# Varying a nanobody against ribosomal protein uS8

The site considered here on small ribosomal subunit protein uS8, from a candidate division WOR-3 bacterium, poses a problem of mixed chemistry. Acidic and basic side chains lie among hydrophobic ones, across a helix and a neighbouring strand. A binder has to cover the nonpolar surface without leaving charges or backbone groups buried and unpaired. All structures and binding outcomes below were computed, and none was measured.

Target sequence: MDAFADFLTRIRNGFRIRQREVSAPYARMKYELARVLLEEGFISNFQVEGEGHHKRIIISLKYDEDGASVIRGIEMISRQSRRLHVGVDQIPKVIGGLGVAVLTTSRGVMTDRDARRKRVGGEPICKVW

Starting nanobody: QVQLQESGGGLVQAGGSLRLSCAASGNIYRINRMGWYRQAPGKERELVASITRGGSTNYADSVKGRFTISRDNAKNTVYLQMNSLKPEDTAVYYCAAQVIPYDPYDPYGGSPKKYWGQGTQVTVSS

The predicted pose of the binder on its target:
Amino acid sequence: MDAFADFLTRIRNGFRIRQREVSAPYARMKYELARVLLEEGFISNFQVEGEGHHKRIIISLKYDEDGASVIRGIEMISRQSRRLHVGVDQIPKVIGGLGVAVLTTSRGVMTDRDARRKRVGGEPICKVW
Amino acid sequence: QVQLQESGGGLVQAGGSLRLSCAASGNIYRINRMGWYRQAPGKERELVASITRGGSTNYADSVKGRFTISRDNAKNTVYLQMNSLKPEDTAVYYCAAQVIPYDPYDPYGGSPKKYWGQGTQVTVSS
């Protein structure tokens, strides 16, 4: 079972039933995704709690003034359909640029826009809209 | 320790312009949302403008079209350009930022926290 895919599912299930927060066991990749989601305005906050093997990450989900989730969707990019590494010119746009792709790169975890701006390629890991 | 330092306030006549700056310094891993709040005498502090790291902005209705927020991520600095100032804009203006503090022993363990500057007075005379 892929722990990163589980994390995305927890976020998706959480906003579909209008939860205030979701949590998962801590992992560096989950932390990096939470940071990107916060920077892009998809979540209102995150927190790291606990220590050692009991460390957790907690995501504060964000809703607009009408009560609709700010995150409309979040999906893992399939390993079979995804190249292991894409160059700058091969970074896809999500929903014509209205959403984001998140990539791991040699310069860190970042959005497709940031990767293009810094002119680095990487491995796309999920998309958020 | 994270510190926010405002500058650019002062006295200006109605119709004039001012540019506020706020620089963040200290033990910073990442700065996320930055913004400006203001508090007039006898009133509650209110959001004026905010900007995400990615450049998405939000403005109070009372300042739309007159104020512009921008940021320089390399300098950890946010700016507020205030044009067509009115006496009603008179207030102490506070910088705020959501910052993930840096810990060299646990660099991916910090949680975002909100920090405030000391405030800068803006006075708009008739």

Residues are numbered sequentially along each chain, without an antibody numbering scheme. In the starting model, the binder's CDR1 lay against target Arg35, Leu38 and Glu39, with binder Arg30 forming a salt bridge to Glu39. CDR3 stretched from target Tyr31 to the strand carrying Phe46, Gln47 and Val48. Each variant was made from, and compared with, the best design so far.

## Gly110Gln

With Gly110Gln in CDR3, the modelled interaction got stronger, and the change was kept. Both residues hydrogen-bonded to target Tyr31 through their backbone, so the contacts did not explain the gain. Replacing a flexible glycine may have steadied the loop.

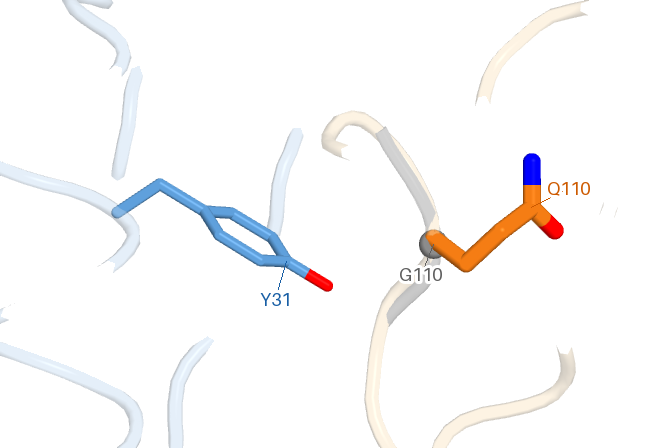
Gly110Gln beside target Tyr31, with the old side chain gray, the new one orange and target residues blue, as in all the close-ups. These views use one predicted model apiece and draw its polar contacts as dashes; only those that persist from model to model count as bonds in the text.

## Ser111His

Ser111His underperformed by a wide margin in silico. This CDR3 serine had rested against target Gln47 and hydrogen-bonded to the backbone of Val48, whereas the variant could not be placed reliably. An imidazole ring was probably too large to sit so close to the strand.

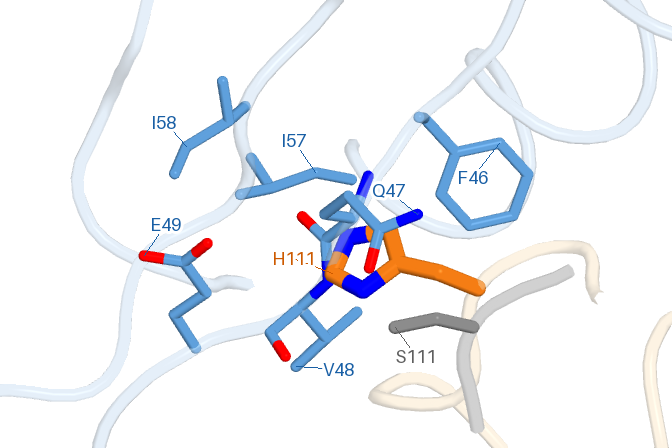
Ser111His laid onto the earlier pose, near target Phe46, Gln47 and Val48.

## Pro112Phe

Pro112Phe made the modelled interaction much weaker. The CDR3 proline had nestled against target Leu38 and Phe46, and no dependable binding geometry emerged without it. Phenylalanine is also nonpolar, but its bulk and freer backbone may have spoiled the fit.

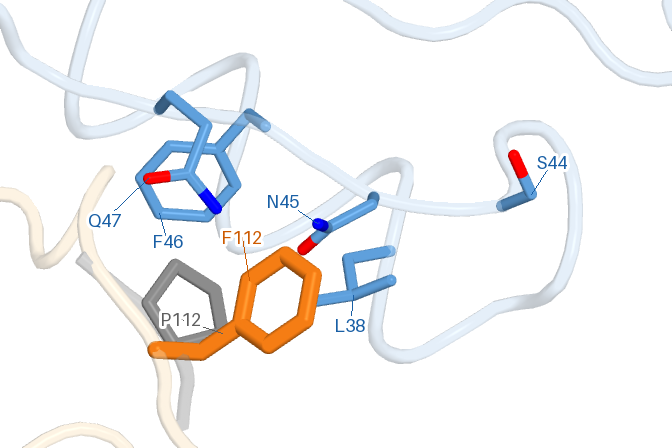
Pro112Phe superimposed on the earlier pose, by target Leu38 and Phe46.

## Thr52Asn

In CDR2, Thr52Asn left the modelled interaction essentially unchanged and was not adopted. Threonine only grazed target Glu39 and asparagine made no lasting contact, so there was apparently little to lose in this arrangement.

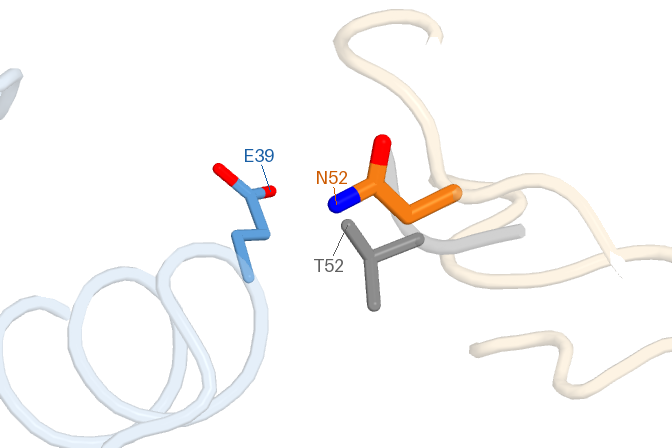
Thr52Asn near target Glu39.

## Ser111Pro

The modelled interaction became far weaker with Ser111Pro, and the binder's placement was uncertain. Proline has neither a hydroxyl nor a backbone NH to donate a hydrogen bond to target Val48. Together with the histidine result, this suggested that the position needed a small residue able to bond to the strand.

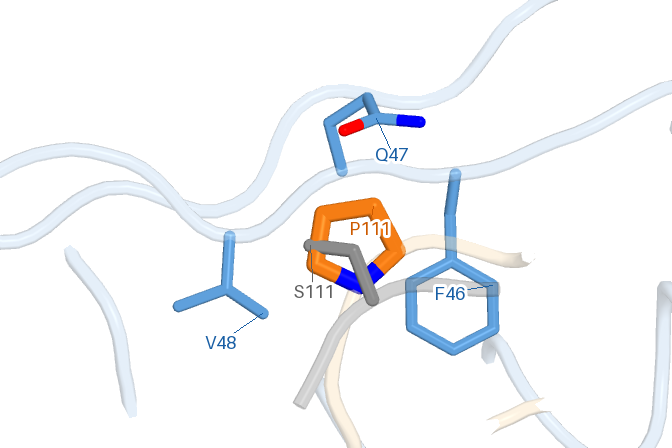
Ser111Pro laid onto the earlier pose, alongside target Phe46, Gln47 and Val48.

## Asn58Glu

Asn58Glu outperformed the best design so far in silico and was carried forward. Neither residue at this CDR2 position touched the target consistently. Nearby, however, binder Thr52 and the backbone of binder Gly54 gained hydrogen bonds to the backbone of target Glu39. The benefit seemed indirect, perhaps arising from a better seating of CDR2.

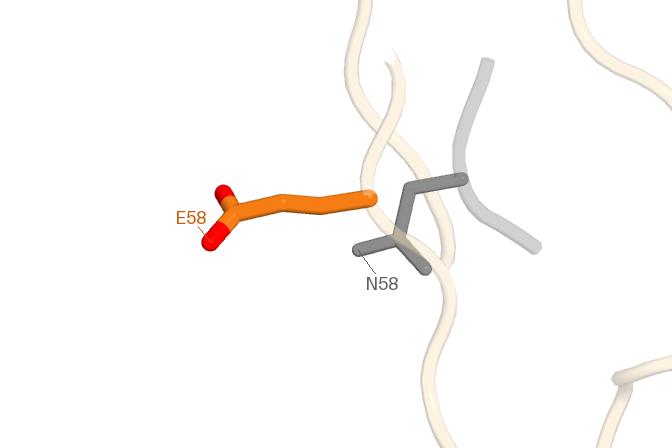
Asn58Glu, with no target residue close enough to be drawn.

## Thr52Gln

Thr52Gln weakened the modelled interaction. Threonine now had a hydrogen bond to the backbone of target Glu39, and glutamine traded it for glancing contacts with Leu38, Glu39 and Gly41. The longer side chain probably carried its polar group past the partner.

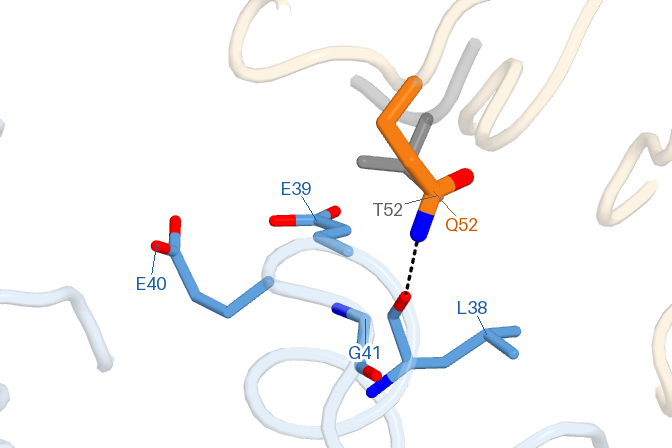
Thr52Gln beside target Leu38, Glu39, Glu40 and Gly41.

## Asn32Glu

In CDR1, Asn32Glu fell far behind in silico. Asparagine had lain against target Leu38, while the glutamate variant found no convincing position. A carboxylate would plausibly be costly here, shielded from water by a leucine and close to the like charge of target Glu39.

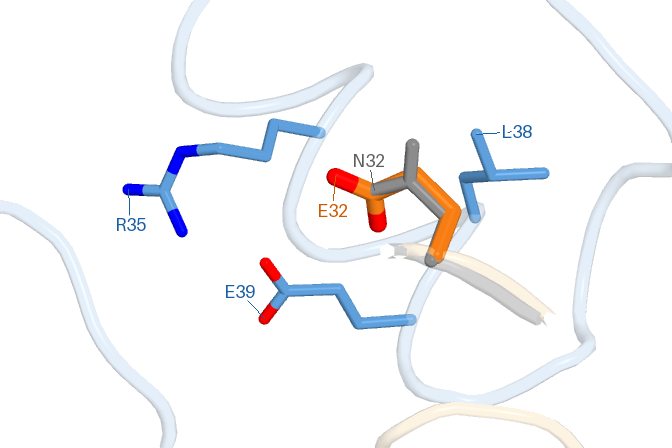
Asn32Glu placed on the earlier pose, near target Arg35, Leu38 and Glu39.

## Asn32Leu

Asn32Leu strengthened the modelled interaction and joined Gln110 and Glu58 in the best design so far. Leucine packed against target Glu39 as well as Leu38, suggesting that this spot suited a nonpolar side chain. The interface also shifted: binder Arg33 gained a hydrogen bond to the backbone of target Ser44, while binder Ile100 eased away from Phe46 and binder Pro112 from Leu38.

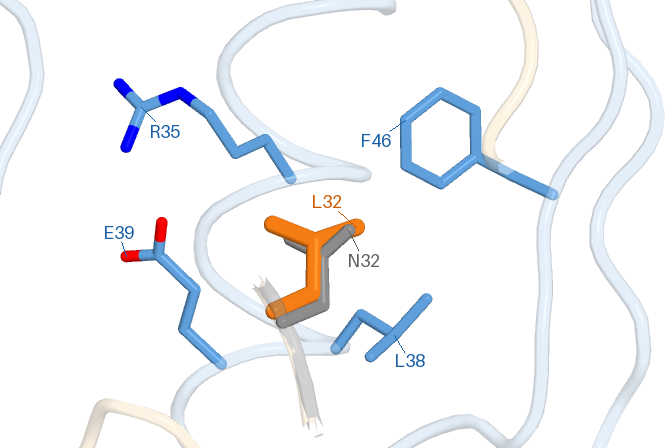
Asn32Leu among target Arg35, Leu38, Glu39 and Phe46.

## Ile100Trp

Ile100Trp in CDR3 underperformed badly in silico. Isoleucine only brushed target Tyr31, Arg35 and Phe46, yet tryptophan left the binder without a credible placement. Light contact evidently did not guarantee room for a rigid indole.

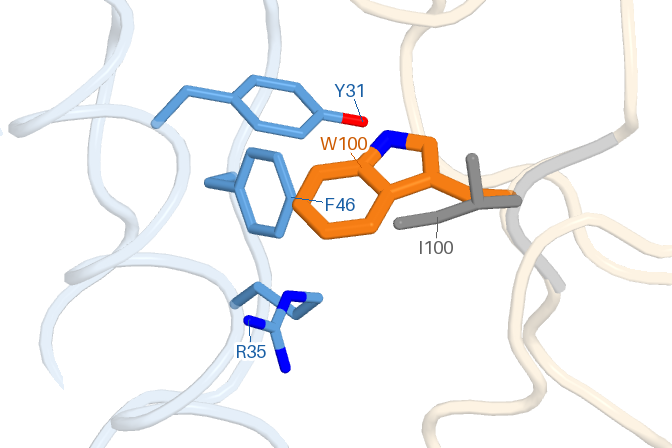
Ile100Trp laid onto the earlier pose, by target Tyr31, Arg35 and Phe46.

## Glu58Lys

The charge reversal Glu58Lys left the modelled interaction much weaker. In the leucine-containing design, binder Glu58 had come to form a salt bridge with target Lys62. Lysine found no stable partner and was probably repelled. Binder Thr52 lost its hold on target Glu39, and binder Arg33 its bond to Ser44. Renewed packing by binder Ile100 and Pro112 did not compensate.

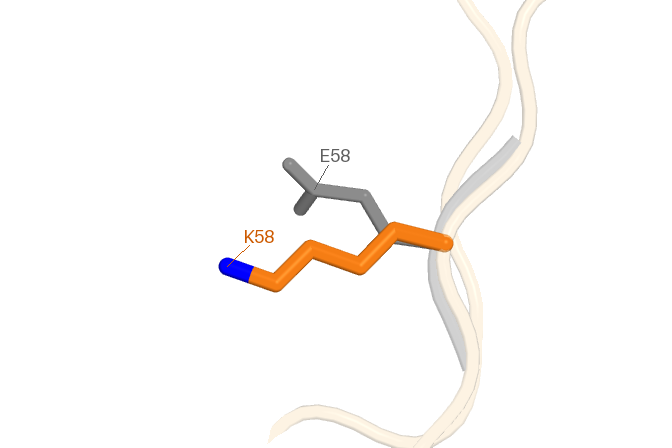
Glu58Lys with the old binder laid onto the new pose, and no target residue near enough to be drawn.

## Thr52Ser

With Thr52Ser, the modelled interaction weakened sharply and the binding geometry became doubtful. Threonine had both packed against target Glu39 and hydrogen-bonded to its backbone. Serine keeps the hydroxyl, so the missing methyl group may have supplied packing and oriented that bond. The earlier tolerance of asparagine came before these contacts had formed.

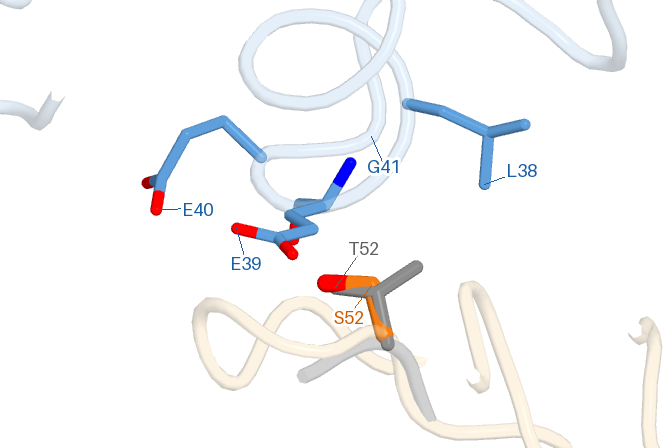
Thr52Ser superimposed on the earlier pose, near target Leu38, Glu39, Glu40 and Gly41.

## Gln98Ile

Gln98Ile greatly underperformed in silico. This CDR3 glutamine had leaned on target Leu38 while hydrogen-bonding to Asn45 and the backbone of Ser44. Isoleucine, shorter and without an amide, kept none of those contacts. Binder Arg33 and Thr52 also lost their hydrogen bonds to the target backbone, although binder Ile100 and Pro112 gained packing. The glutamine's polar tip probably helped hold the interface in register.

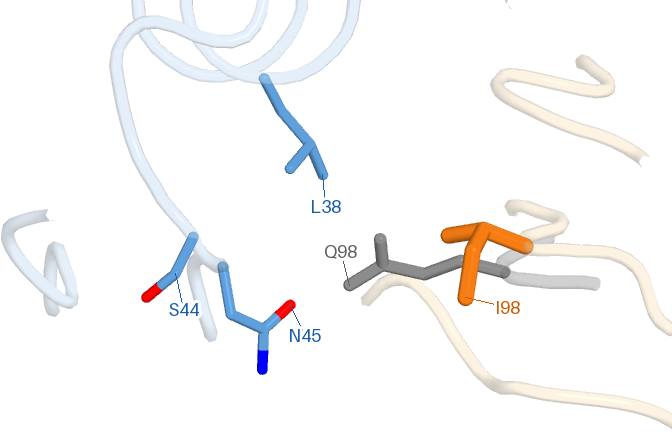
Gln98Ile next to target Leu38, Ser44 and Asn45.

## Pro112Tyr

A much weaker modelled interaction followed Pro112Tyr. Proline's packing against target Phe46 gave way to an unresolved placement of the binder. As with phenylalanine, the aromatic ring may have been too large, or the loop too loose without proline.

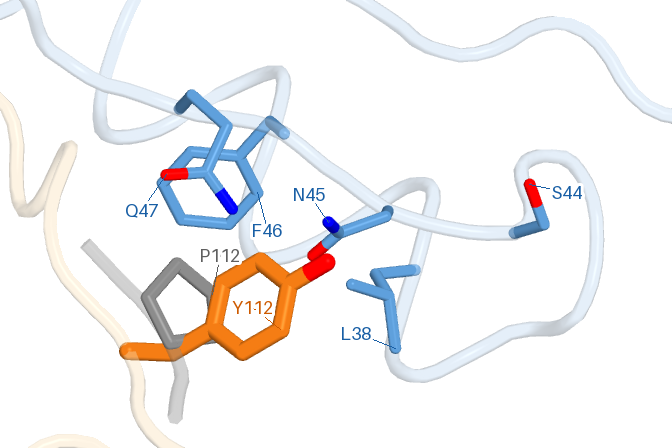
Pro112Tyr laid onto the earlier pose, by target Leu38, Asn45 and Phe46.

## Pro112Glu

Pro112Glu trailed the best design so far by a large margin in silico, with no trustworthy complex. A charge is a poor partner for target Phe46. Since aromatic and acidic replacements fared alike, the likelier common cause was the loss of proline's compact ring and backbone constraint.

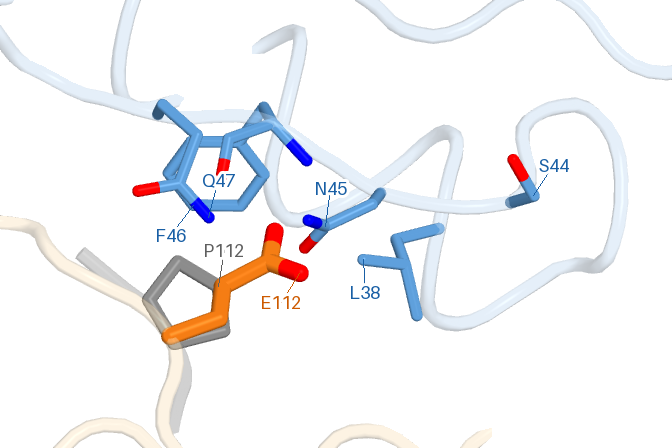
Pro112Glu placed on the earlier pose, by target Leu38, Asn45 and Phe46.

## Gln110Met

Gln110Met performed about level in silico, and glutamine was retained. The backbone hydrogen bond to target Tyr31 persisted. The amide therefore seemed dispensable, consistent with the earlier gain having come from replacing glycine.

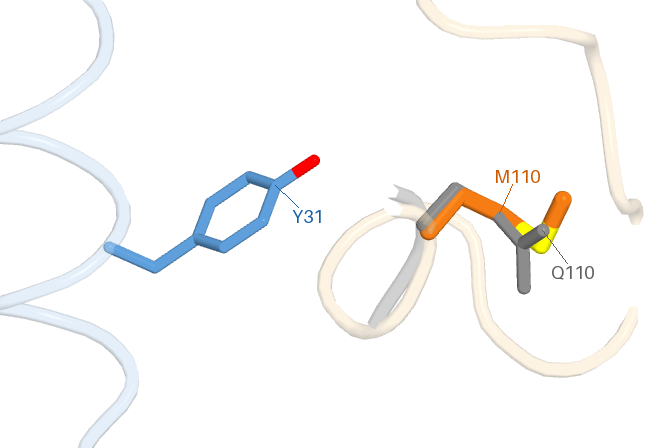
Gln110Met beside target Tyr31.

## Gly54Gln

Gly54Gln in CDR2 made the modelled interaction far weaker. Glutamine hydrogen-bonded to target Glu40, but glycine's backbone bond to Glu39 disappeared, as did the bonds from binder Thr52 to Glu39 and binder Arg33 to Ser44. Extra packing by binder Tyr29 and Ile100 did not offset this. The turn probably needed glycine's small size or unusual backbone angles to approach the helix.

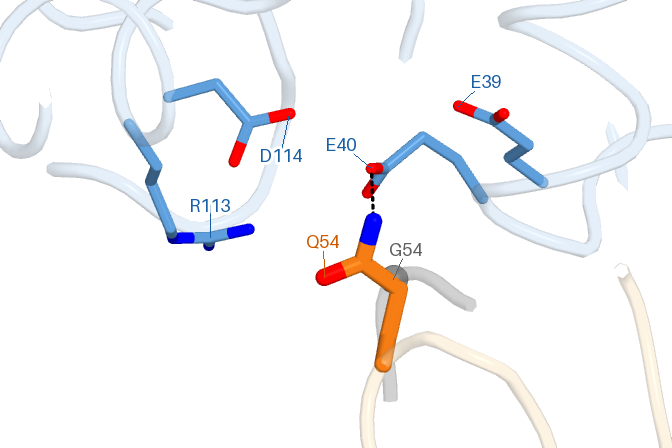
Gly54Gln near target Glu39, Glu40, Arg113 and Asp114.

## The resulting design

The best design overall was Asn32Leu/Asn58Glu/Gly110Gln. It far outperformed the starting nanobody in silico, and its interface was predicted with confidence.

Final nanobody: QVQLQESGGGLVQAGGSLRLSCAASGNIYRILRMGWYRQAPGKERELVASITRGGSTEYADSVKGRFTISRDNAKNTVYLQMNSLKPEDTAVYYCAAQVIPYDPYDPYGQSPKKYWGQGTQVTVSS

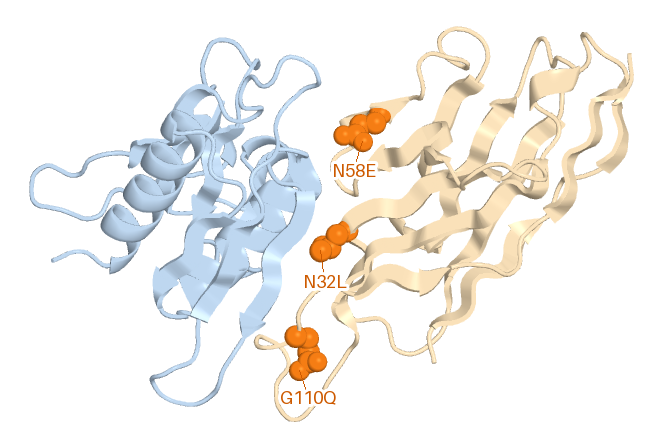
The whole final complex, with the target pale blue, the binder pale orange and side chains that differ from the start as orange spheres.

## What this target wants from a binder

The predictions favor a binder that covers target Leu38 and Glu39 while hydrogen-bonding to exposed target backbone. On the helix side, that means a nonpolar leucine at binder position 32, a short, branched threonine at 52 and glycine at 54. Along the strand, they favor glutamine at binder position 98 for Ser44 and Asn45, serine at 111 for Gln47 and Val48, and proline at 112 against Phe46. Position 110 meets target Tyr31 through its backbone, and glutamine or methionine suits it.

Around this core, the models favor an acid at binder position 58, facing target Lys62. Binder Arg30 and Asp106 also formed salt bridges with target Glu39 and Lys55, and binder Tyr108 lay against Arg28 and Glu32, though these positions were never varied.

The predictions argue against large rings at binder positions 100, 111 and 112, any of the tested replacements for either Ser111 or Pro112, an acid at 32 and a base at 58. They also disfavor gaining packing or a side-chain bond at the expense of the hydrogen bonds to the backbone of target Glu39 and Ser44.